Scientist: Which surface of the target, tight junction protein ZO-1, does this antibody Fv cover?

Colleague: A helical face with hydrophobic side chains set among charged ones, along with a nearby strand and loops, including the tryptophan-bearing tail of the construct. The structures and binding effects we discuss all come from computation, and none is a laboratory measurement.

Scientist: Here is the target: GSHMRPSMKLVKFRKGDSVGLRLAGGNDVGIFVAGVLEDSPAAKEGLEEGDQILRVNNVDFTNIIREEAVLFLLDLPKGEEVTILAQKKKAAGGGLWFSDWL

And here is the starting design: VH: QVQLQQPGAELVKPGASVKLSCKASGYTSEYALYHWVKQRPGRGLEWIGRINLLSGGTAYNEKFKSKATLTVDKPSSTAYMALSSLTSADSAVYYCARVDLSLPPDSDYWGQGTTLTVSS VL: QAVVTQESALTTSPGETVTLTCRSSTGALSLGPDVNWVQEKPDHLFTGLIGGTTNRFPGVPARFSGSLIGDKAALTITGGQTEDEAIYFCALWLAIRFVFGGGTKLTVL

Computed backbone of the complex, before any changes:
């Protein structure tokens, strides 16, 4: 169906000063988690390095460009509930782009 | 190469407001963050806040939240910082810095600073 | 809020190696935020040197390097030159904002 598959995660937390994530991706490969700050709400809710981000709140991250993905996460208000649909992946490596911590 | 143009000096009276500008020129993208920084002698640098050029979204250092208001004019690639209810403590050099998100980690581009003097 | 601490002043000589350090009151820099190093020269001329703790910006001389030493971030100038006399600020990218240290005045004699 169009709902969650076995490898998918639905992660919810409230944004602090940051979402506690670093992103990777590039050249139409999608947006991936490159890092999760230790002891952050995102880490405690199970988001892990290597996961592909499919959606954040109501925004599709499978077709978003990297700059817009970064800006979207930065613009989320402090205290707002963040819902991330992610898919566990066995990353092959190879992405050359990484964001700053967001 | 990006250049950031700031007015060299502003002289204002206590109690007034001022709007400082930071105009980007050269090859620029719309995917940019502008940061504002305050420098006073003996006090180092203080981050005031940032603004997203594309959306106008802001984040502020809590110390400056009631003092500073950040805006942008996207067509002209110009960032603005308004400072209100000016006192002598607001006399400082104010810098803008621009980060281009379309590139890997890169050098920040800094303006030359605006020297604000608040005096009767 | 985090307090970022740097040496207030250091003195070196041409050709010598000098290391400037940067410490955060909120924890070890090895565990968290990226560190930027910025050089200030006379007439408020600011130049970025290092981003992402270790990444030298384009055009920055190879004698400048960034690293982690224990719980601190470090800027090392290998074979310092007289034009390196400047004030050096570390800035922490903490939760998507900058927190600056007080700056280190480097004198080259």
């Amino acid at each position: 169906g169009s709902h969650m598959r076995p490898s998918m995660k639905l992660v919810k937390f409230r944004k602090g000063d940051s979402v506690g994530l670093r992103l990777a991706g590039g050249n139409d490969v999608g947006i991936f988690v490159a890092g999760v700050l230790e002891d952050s709400p995102a880490a405690k809710e199970g988001l892990e390095e290597g996961d592909q981000i499919l959606r954040v709140n109501n925004v599709d991250f499978t077709n978003i460009i990297r700059e817009e993905a970064v800006l979207f996460l930065l613009d989320l208000p402090k205290g707002e509930e963040v819902t991330i649909l992610a898919q566990k992946k066995k990353a092959a490596g190879g992405g050359l782009w990484f964001s700053d911590w967001l | 190469q990006v250049q950031l143009q700031q007015p060299g000096a502003e002289l204002v009276k206590p109690g007034a407001s001022v709007k400082l500008s930071c105009k980007a020129s050269g090859y620029t993208s719309e995917y940019a963050l502008y940061h504002w920084v305050k420098q006073r002698p003996g006090r180092g640098l203080e981050w005031i806040g940032r603004i997203n050029l594309l959306s106008g979204g802001t984040a502020y250092n809590e110390k400056f939240k009631s003092k500073a208001t950040l805006t942008v004019d996207k067509p002209s690639s110009t960032a603005y910082m308004a400072l209100s209810s000016l006192t002598s403590a607001d006399s400082a050099v104010y810098y803008c810095a621009r980060v281009d998100l379309s590139l890997p980690p890169d050098s920040d581009y800094w303006g030359q600073g605006t020297t604000l003097t608040v005096s009767s | 809020q985090a307090v970022v601490t740097q040496e207030s002043a250091l003195t070196t000589s041409p050709g010598e190696t000098v290391t400037l350090t940067c410490r955060s009151s909120t924890g070890a820099l090895s565990l968290g935020p990226d560190v930027n190093w910025v050089q200030e020269k006379p007439d408020h001329l600011f130049t970025g040197l290092i981003g992402g703790t270790t990444n030298r910006f384009p055009g920055v001389p190879a004698r400048f390097s960034g690293s982690l030493i224990g719980d601190k971030a470090a800027l090392t100038i290998t074979g310092g030159q007289t034009e390196d006399e400047a004030i050096y600020f570390c800035a922490l990218w903490l939760a998507i904002r900058f927190v600056f240290g007080g700056g280190t005045k480097l004198t080259v004699l």

Numbering runs sequentially along each chain. Binder residues carry VH or VL, and unlabelled residues are the target's. What happens with VH p.Tyr31Ile / VL p.Ala95Met?

Colleague: A large predicted loss. VH Tyr31, in CDR-H1, lies across Ile65, Glu67, Glu68 and Leu71, while VL Ala95, in CDR-L3, rests against Ser18. The mutant has no reliable docked structure. Isoleucine may cover less helix than the ring, or methionine may crowd its site.

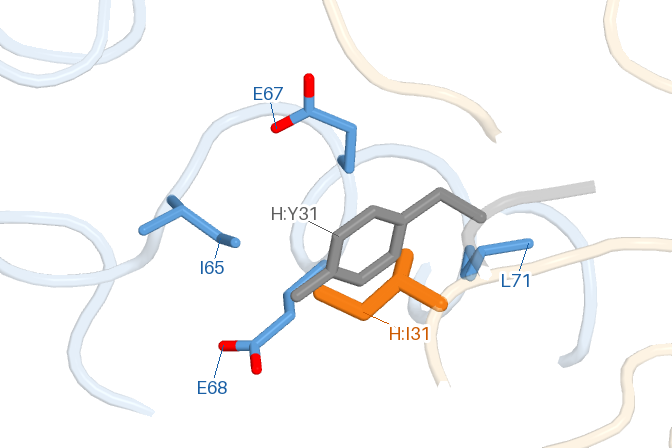
VH p.Tyr31Ile beside Ile65, Glu67, Glu68 and Leu71, with the old side chain gray, the new one orange and target residues blue. The close-ups each come from a single predicted structure, whose polar contacts are dashed; only those that persist from model to model count as bonds in the text.

Scientist: And VH p.Tyr31Leu / VH p.Asn52Gln?

Colleague: This is expected to be a much weaker binder than the start. Besides losing the ring, it lengthens VH Asn52 in CDR-H2, which sits against Leu71 and hydrogen-bonds to Asp75. Glutamine's amide might overshoot that partner, but the placement is too uncertain to tell.

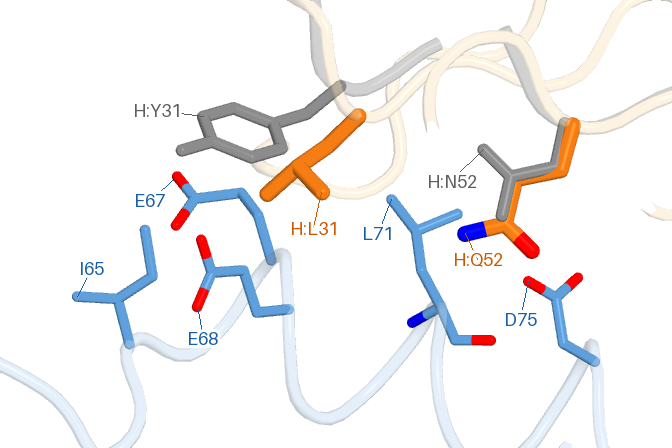
VH p.Tyr31Leu / VH p.Asn52Gln, overlaid on the earlier pose, with Ile65, Glu67, Glu68, Leu71 and Asp75.

Scientist: What about VH p.Leu54Ile / VL p.Gly32Met?

Colleague: Predicted binding is essentially unchanged, so the start remains the running best. In CDR-H2, VH Leu54 presses against Leu71, which isoleucine only brushes. In CDR-L1, methionine grazes Trp101 just as VL Gly32 does. Both positions seem peripheral.

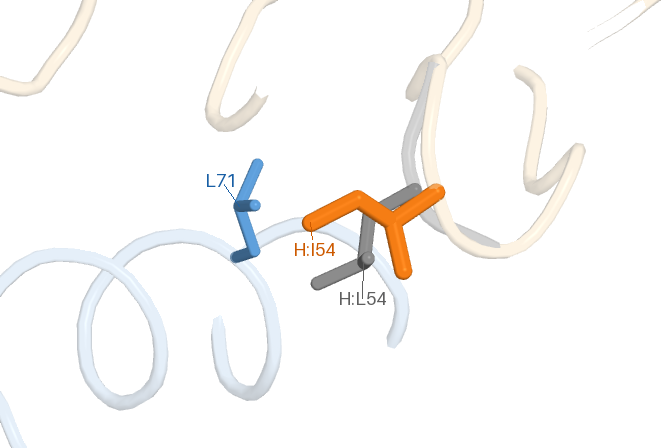
VH p.Leu54Ile next to Leu71.

Scientist: How does VH p.Gly57Val / VL p.Ile96Leu fare?

Colleague: It gives a predicted gain and becomes the running best, carrying both mutations forward. In CDR-H2, VH Gly57 hardly reaches Asp75, whereas valine supplies a side chain to lie against it. In CDR-L3, VL Leu96 keeps isoleucine's contact with Leu74, and nearby VL Leu94 now meets Ser18, Leu37 and Trp101. The altered branching may help the loop settle, though either mutation could be responsible.

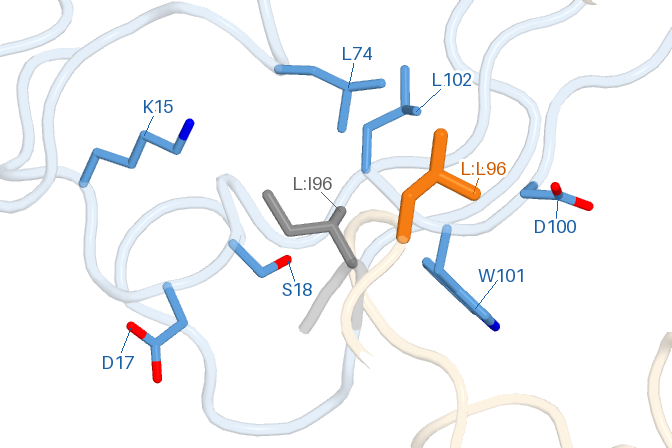
VL p.Ile96Leu among Lys15, Asp17, Ser18, Leu74, Asp100, Trp101 and Leu102.

Scientist: From there, VH p.Tyr31Leu / VL p.Leu31Arg?

Colleague: Binding is predicted to weaken. In the running best, VH Tyr31 also hydrogen-bonds to Glu68. Leucine, with no hydroxyl, keeps Glu67 and Leu71 but gives up Ile65 and Glu68. In CDR-L1, arginine skims Leu37 and Glu38 just as VL Leu31 does, forming no salt bridge. That points toward the missing tyrosine.

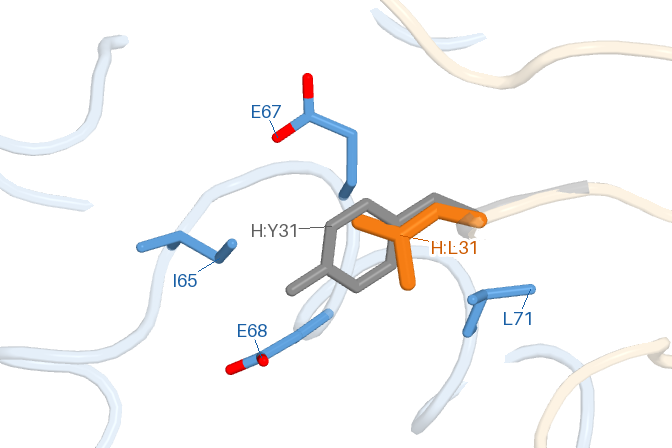
VH p.Tyr31Leu facing Ile65, Glu67, Glu68 and Leu71.

Scientist: And VH p.Arg50Lys / VH p.Ser55Ala, both in CDR-H2?

Colleague: The predicted loss is large. VH Arg50 hydrogen-bonds to the backbone of Leu74, and VH Ser55 to Asp75. Lysine keeps the charge but lacks the broad guanidinium group, and alanine removes the hydroxyl. No dependable complex emerges, perhaps because neighboring polar contacts are disturbed together.

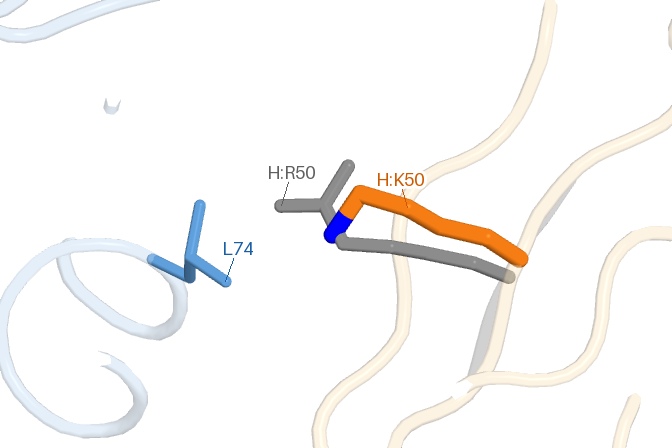
VH p.Arg50Lys near Leu74, superposed on the earlier pose.

Scientist: What of VH p.Arg50Lys / VL p.Pro33Met?

Colleague: Again, it is expected to bind far more weakly. Its docking is unresolved even with VH Ser55 intact, which casts suspicion on the lysine. However, VL Pro33, although it only grazes Trp101, may stiffen CDR-L1 in a way methionine cannot.

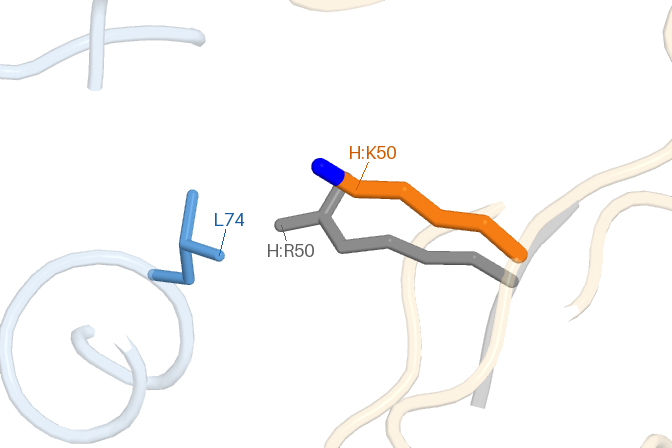
VH p.Arg50Lys and Leu74, with the variant placed on the earlier pose.

Scientist: How about VH p.Tyr31Glu / VL p.Leu31Phe?

Colleague: Predicted binding falls sharply. Glutamate would put a negative charge beside Glu67 and Glu68, so repulsion is plausible. Phenylalanine adds bulk where VL Leu31 only skims Leu37 and Glu38. Without a trustworthy structure, neither explanation is established.

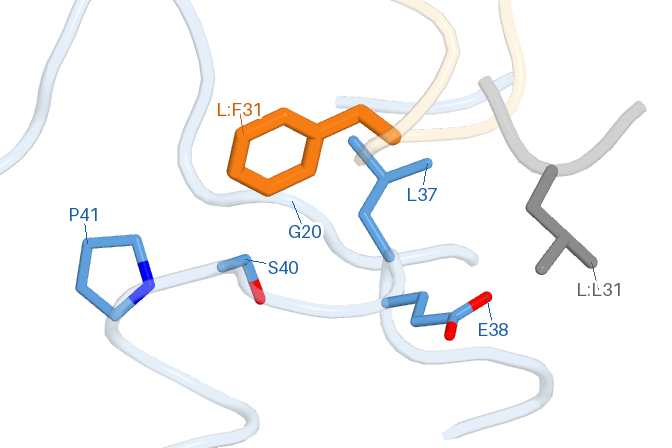
VL p.Leu31Phe, overlaid on the earlier pose, near Gly20, Leu37, Glu38, Ser40 and Pro41.

Scientist: And VH p.Tyr31Gly / VL p.Leu96Tyr?

Colleague: That is expected to be a weaker binder. Glycine leaves only glancing contact with Glu67 and Leu71. VL Tyr96 reaches beyond Leu74 to Asp100 and Leu102, while VH Arg50 loses its hydrogen bond to the Leu74 backbone. Any benefit from the new ring may be masked by removing the old one.

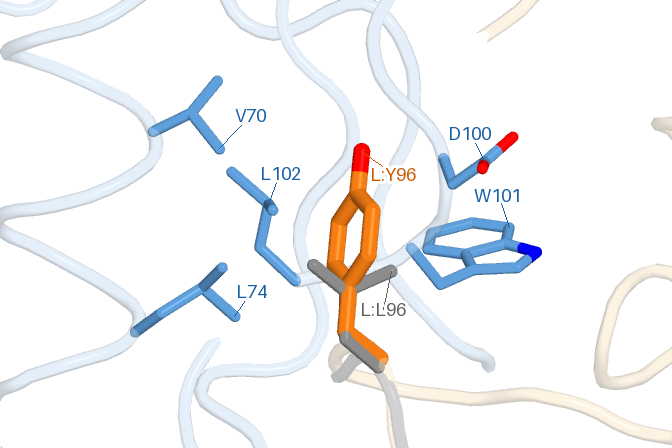
VL p.Leu96Tyr with Val70, Leu74, Asp100, Trp101 and Leu102.

Scientist: What does VH p.Leu33Tyr / VH p.Ser102Gln do?

Colleague: It brings a large predicted loss. VH Leu33, in CDR-H1, rests on Leu71, and tyrosine adds contact with Leu74 and a hydrogen bond to Asp75. In CDR-H3, glutamine lies against Glu67 as VH Ser102 does. But VH Tyr31 loses Ile65 and Glu68, hydrogen bond included. Added bulk seems to win local contacts at a neighbor's expense.

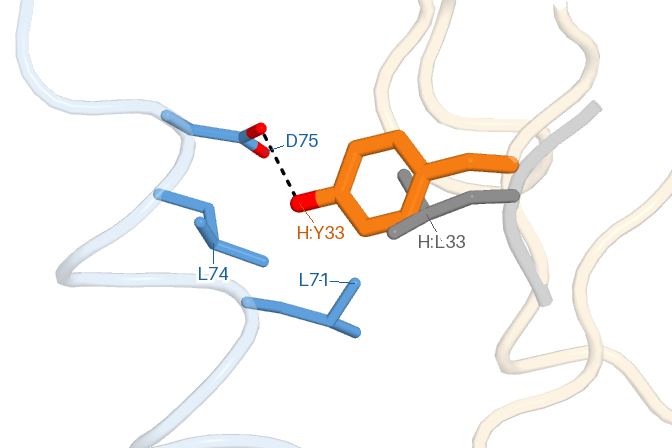
VH p.Leu33Tyr alongside Leu71, Leu74 and Asp75.

Scientist: And VH p.Val57Ser / VL p.Gly32Glu?

Colleague: Much weaker binding is predicted, with no convincing placement. Serine offers less surface to Asp75 than valine, and glutamate puts a charge where VL Gly32 brushes hydrophobic Leu37 and Trp101. The start has only glycine at VH 57 and still docks, so lost bulk alone seems an insufficient explanation.

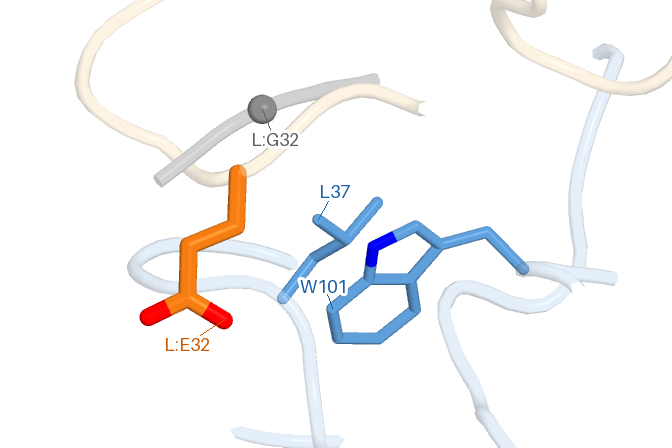
VL p.Gly32Glu near Leu37 and Trp101, superposed on the earlier pose.

Scientist: How does VH p.Leu33Tyr / VL p.Leu94Asn compare?

Colleague: It shows a predicted loss. VH Tyr33 touches Leu74 instead of Leu71. VL Asn94 has no lasting contact where leucine meets Ser18, Leu37 and Trp101, as might be expected of a polar amide facing a largely hydrophobic patch. VL Leu96 shifts from Leu74 to Asp17, which VL Arg97 lets go, suggesting that CDR-L3 slips. VH Leu101 gains contact with Glu67, apparently without compensating.

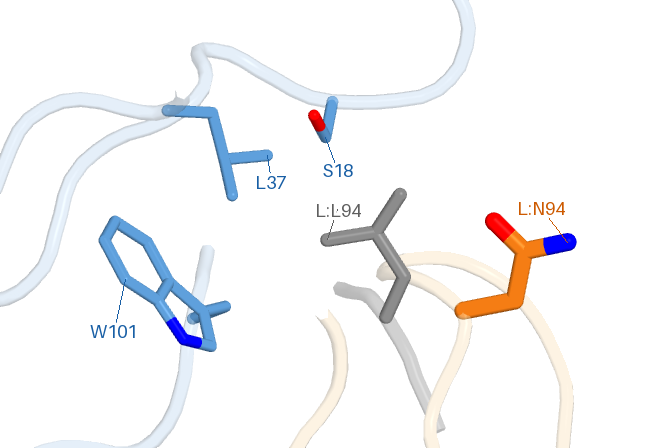
VL p.Leu94Asn beside Ser18, Leu37 and Trp101.

Scientist: What about VH p.Tyr31Gln / VL p.Trp93Tyr?

Colleague: This is expected to be a far weaker binder. Glutamine can hydrogen-bond but offers the helix no flat ring. In CDR-L3, VL Trp93 lies against Asp100 and hydrogen-bonds to it, and the smaller tyrosine may not reproduce that geometry. The complex is too uncertain to separate these effects.

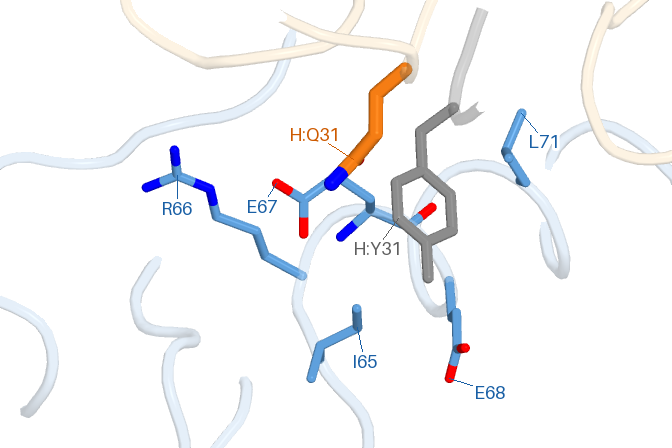
VH p.Tyr31Gln, overlaid on the earlier pose, with Ile65, Arg66, Glu67, Glu68 and Leu71.

Scientist: And VL p.Leu31Thr / VL p.Ala95Leu?

Colleague: Another large predicted loss. Threonine gives up the faint contacts with Leu37 and Glu38. VL Ala95 nestles against Ser18 and Leu102, with a backbone-to-backbone hydrogen bond to Trp101, whereas leucine merely brushes Asp17, Ser18 and Leu37. VL Leu96 takes up Ser18 and Leu102, and VL Leu94 loses its patch. I infer that the site is too tight for leucine, displacing the loop.

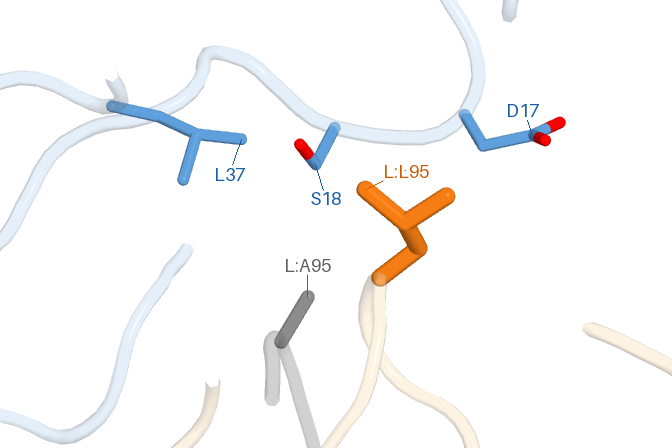
VL p.Ala95Leu with Asp17, Ser18 and Leu37, the old binder superposed on the new pose.

Scientist: What follows from VH p.Leu33Val / VH p.Arg50Tyr?

Colleague: A steep drop in predicted binding. Valine may be too short to reach Leu71, and tyrosine replaces a flexible, charged donor to the Leu74 backbone with a rigid ring. These remain guesses, since the mutant cannot be placed reliably.

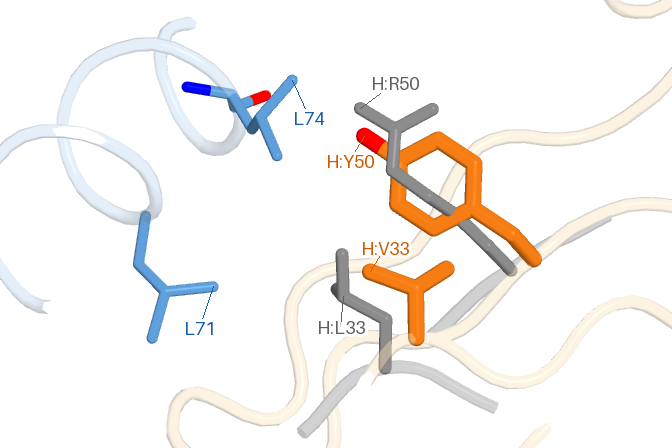
VH p.Leu33Val / VH p.Arg50Tyr near Leu71 and Leu74, overlaid on the earlier pose.

Scientist: And VH p.Pro104Glu / VL p.Leu96Phe?

Colleague: This is expected to be a stronger binder, and both mutations enter the running best. In CDR-H3, VH Pro104 has no lasting contact, while the longer glutamate lies against Trp97. VL Phe96 keeps Leu74 and adds Asp100 and Leu102, as tyrosine does, so a ring seems suited to spanning helix and tail. VH Ser102 gains a backbone hydrogen bond to Arg66, although VH Arg50 loses its bond to Leu74. Neither mutation can be credited alone.

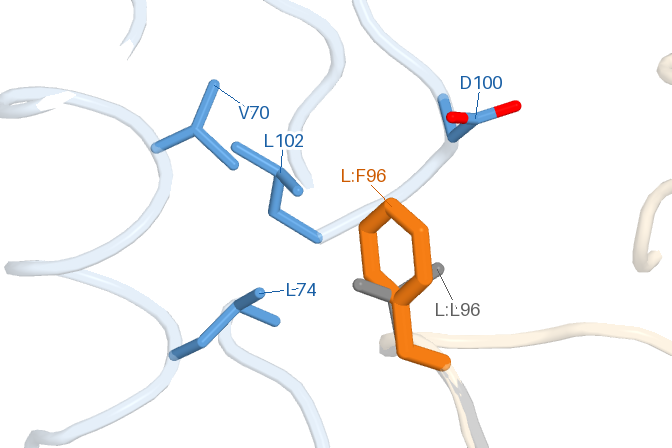
VL p.Leu96Phe among Val70, Leu74, Asp100 and Leu102.

Scientist: From there, VH p.Leu33Phe / VL p.Gly32Ala?

Colleague: The prediction is a large loss, with no settled binding arrangement. A ring may be too bulky where VH Leu33 meets Leu71, consistent with the tyrosine designs. Alanine could constrain CDR-L1 near Leu37 and Trp101, though methionine appears tolerated there in an earlier background.

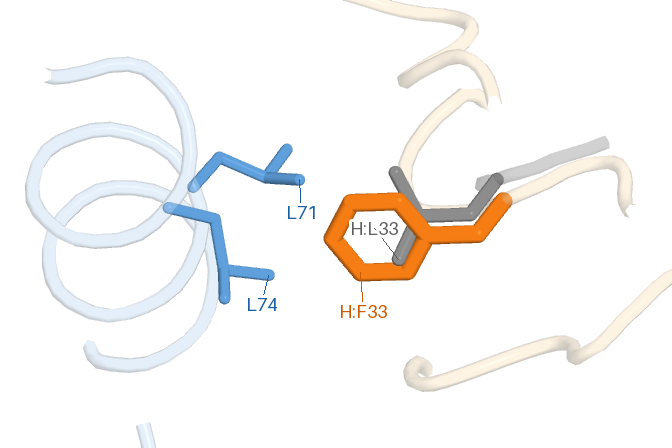
VH p.Leu33Phe by Leu71 and Leu74, superposed on the earlier pose.

Scientist: Which design comes out best overall?

Colleague: The one carrying VH p.Gly57Val / VH p.Pro104Glu / VL p.Ile96Phe. It is expected to be a much stronger binder than the start, and its interface is modelled with confidence.

Its sequence is: VH: QVQLQQPGAELVKPGASVKLSCKASGYTSEYALYHWVKQRPGRGLEWIGRINLLSGVTAYNEKFKSKATLTVDKPSSTAYMALSSLTSADSAVYYCARVDLSLEPDSDYWGQGTTLTVSS VL: QAVVTQESALTTSPGETVTLTCRSSTGALSLGPDVNWVQEKPDHLFTGLIGGTTNRFPGVPARFSGSLIGDKAALTITGGQTEDEAIYFCALWLAFRFVFGGGTKLTVL

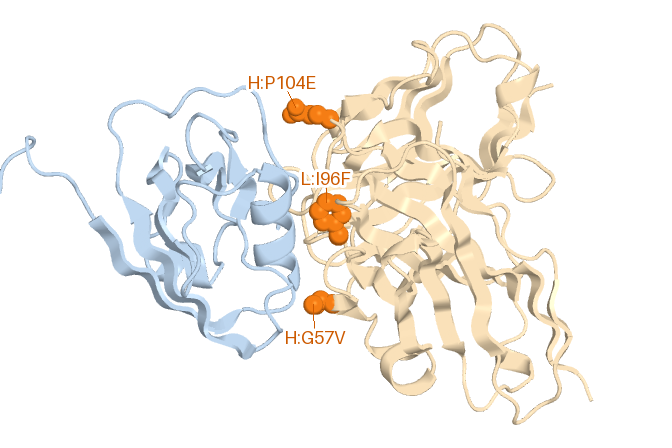
The whole final complex, with the target pale blue, the binder pale orange and side chains that differ from the start as orange spheres.

Scientist: So what does this target want from a binder?

Colleague: Every design changes a pair of positions, so single-residue preferences are inferences. On the helix, the predictions favor tyrosine at VH 31, its ring over Ile65 and Leu71 and its hydroxyl available to Glu68. They favor medium-sized hydrophobic side chains around Leu71, with VH Leu33 there and VH Leu101 also covering Val70. VH Arg50 stays against Leu74, even without its hydrogen bond, and Asp75 takes short hydrogen-bond donors, VH Asn52 and VH Ser55, with VH Val57 alongside.

Around the loops and tail, they favor VL Trp93 against Asp100, hydrophobic VL Leu94 against Leu37 and Trp101, small VL Ala95, aromatic VL Phe96 between Leu74 and Leu102, and VH Glu104 reaching Trp97. VL Asp34 and VL Arg97 form salt bridges with Arg22 and Asp17, although neither position is varied.

The predictions argue against replacing VH Tyr31 or VH Arg50, putting a ring at VH 33, making VL 94 polar or enlarging VL 95. Above all, they favor adding contact only where the helix and the CDR-L3 loop stay seated.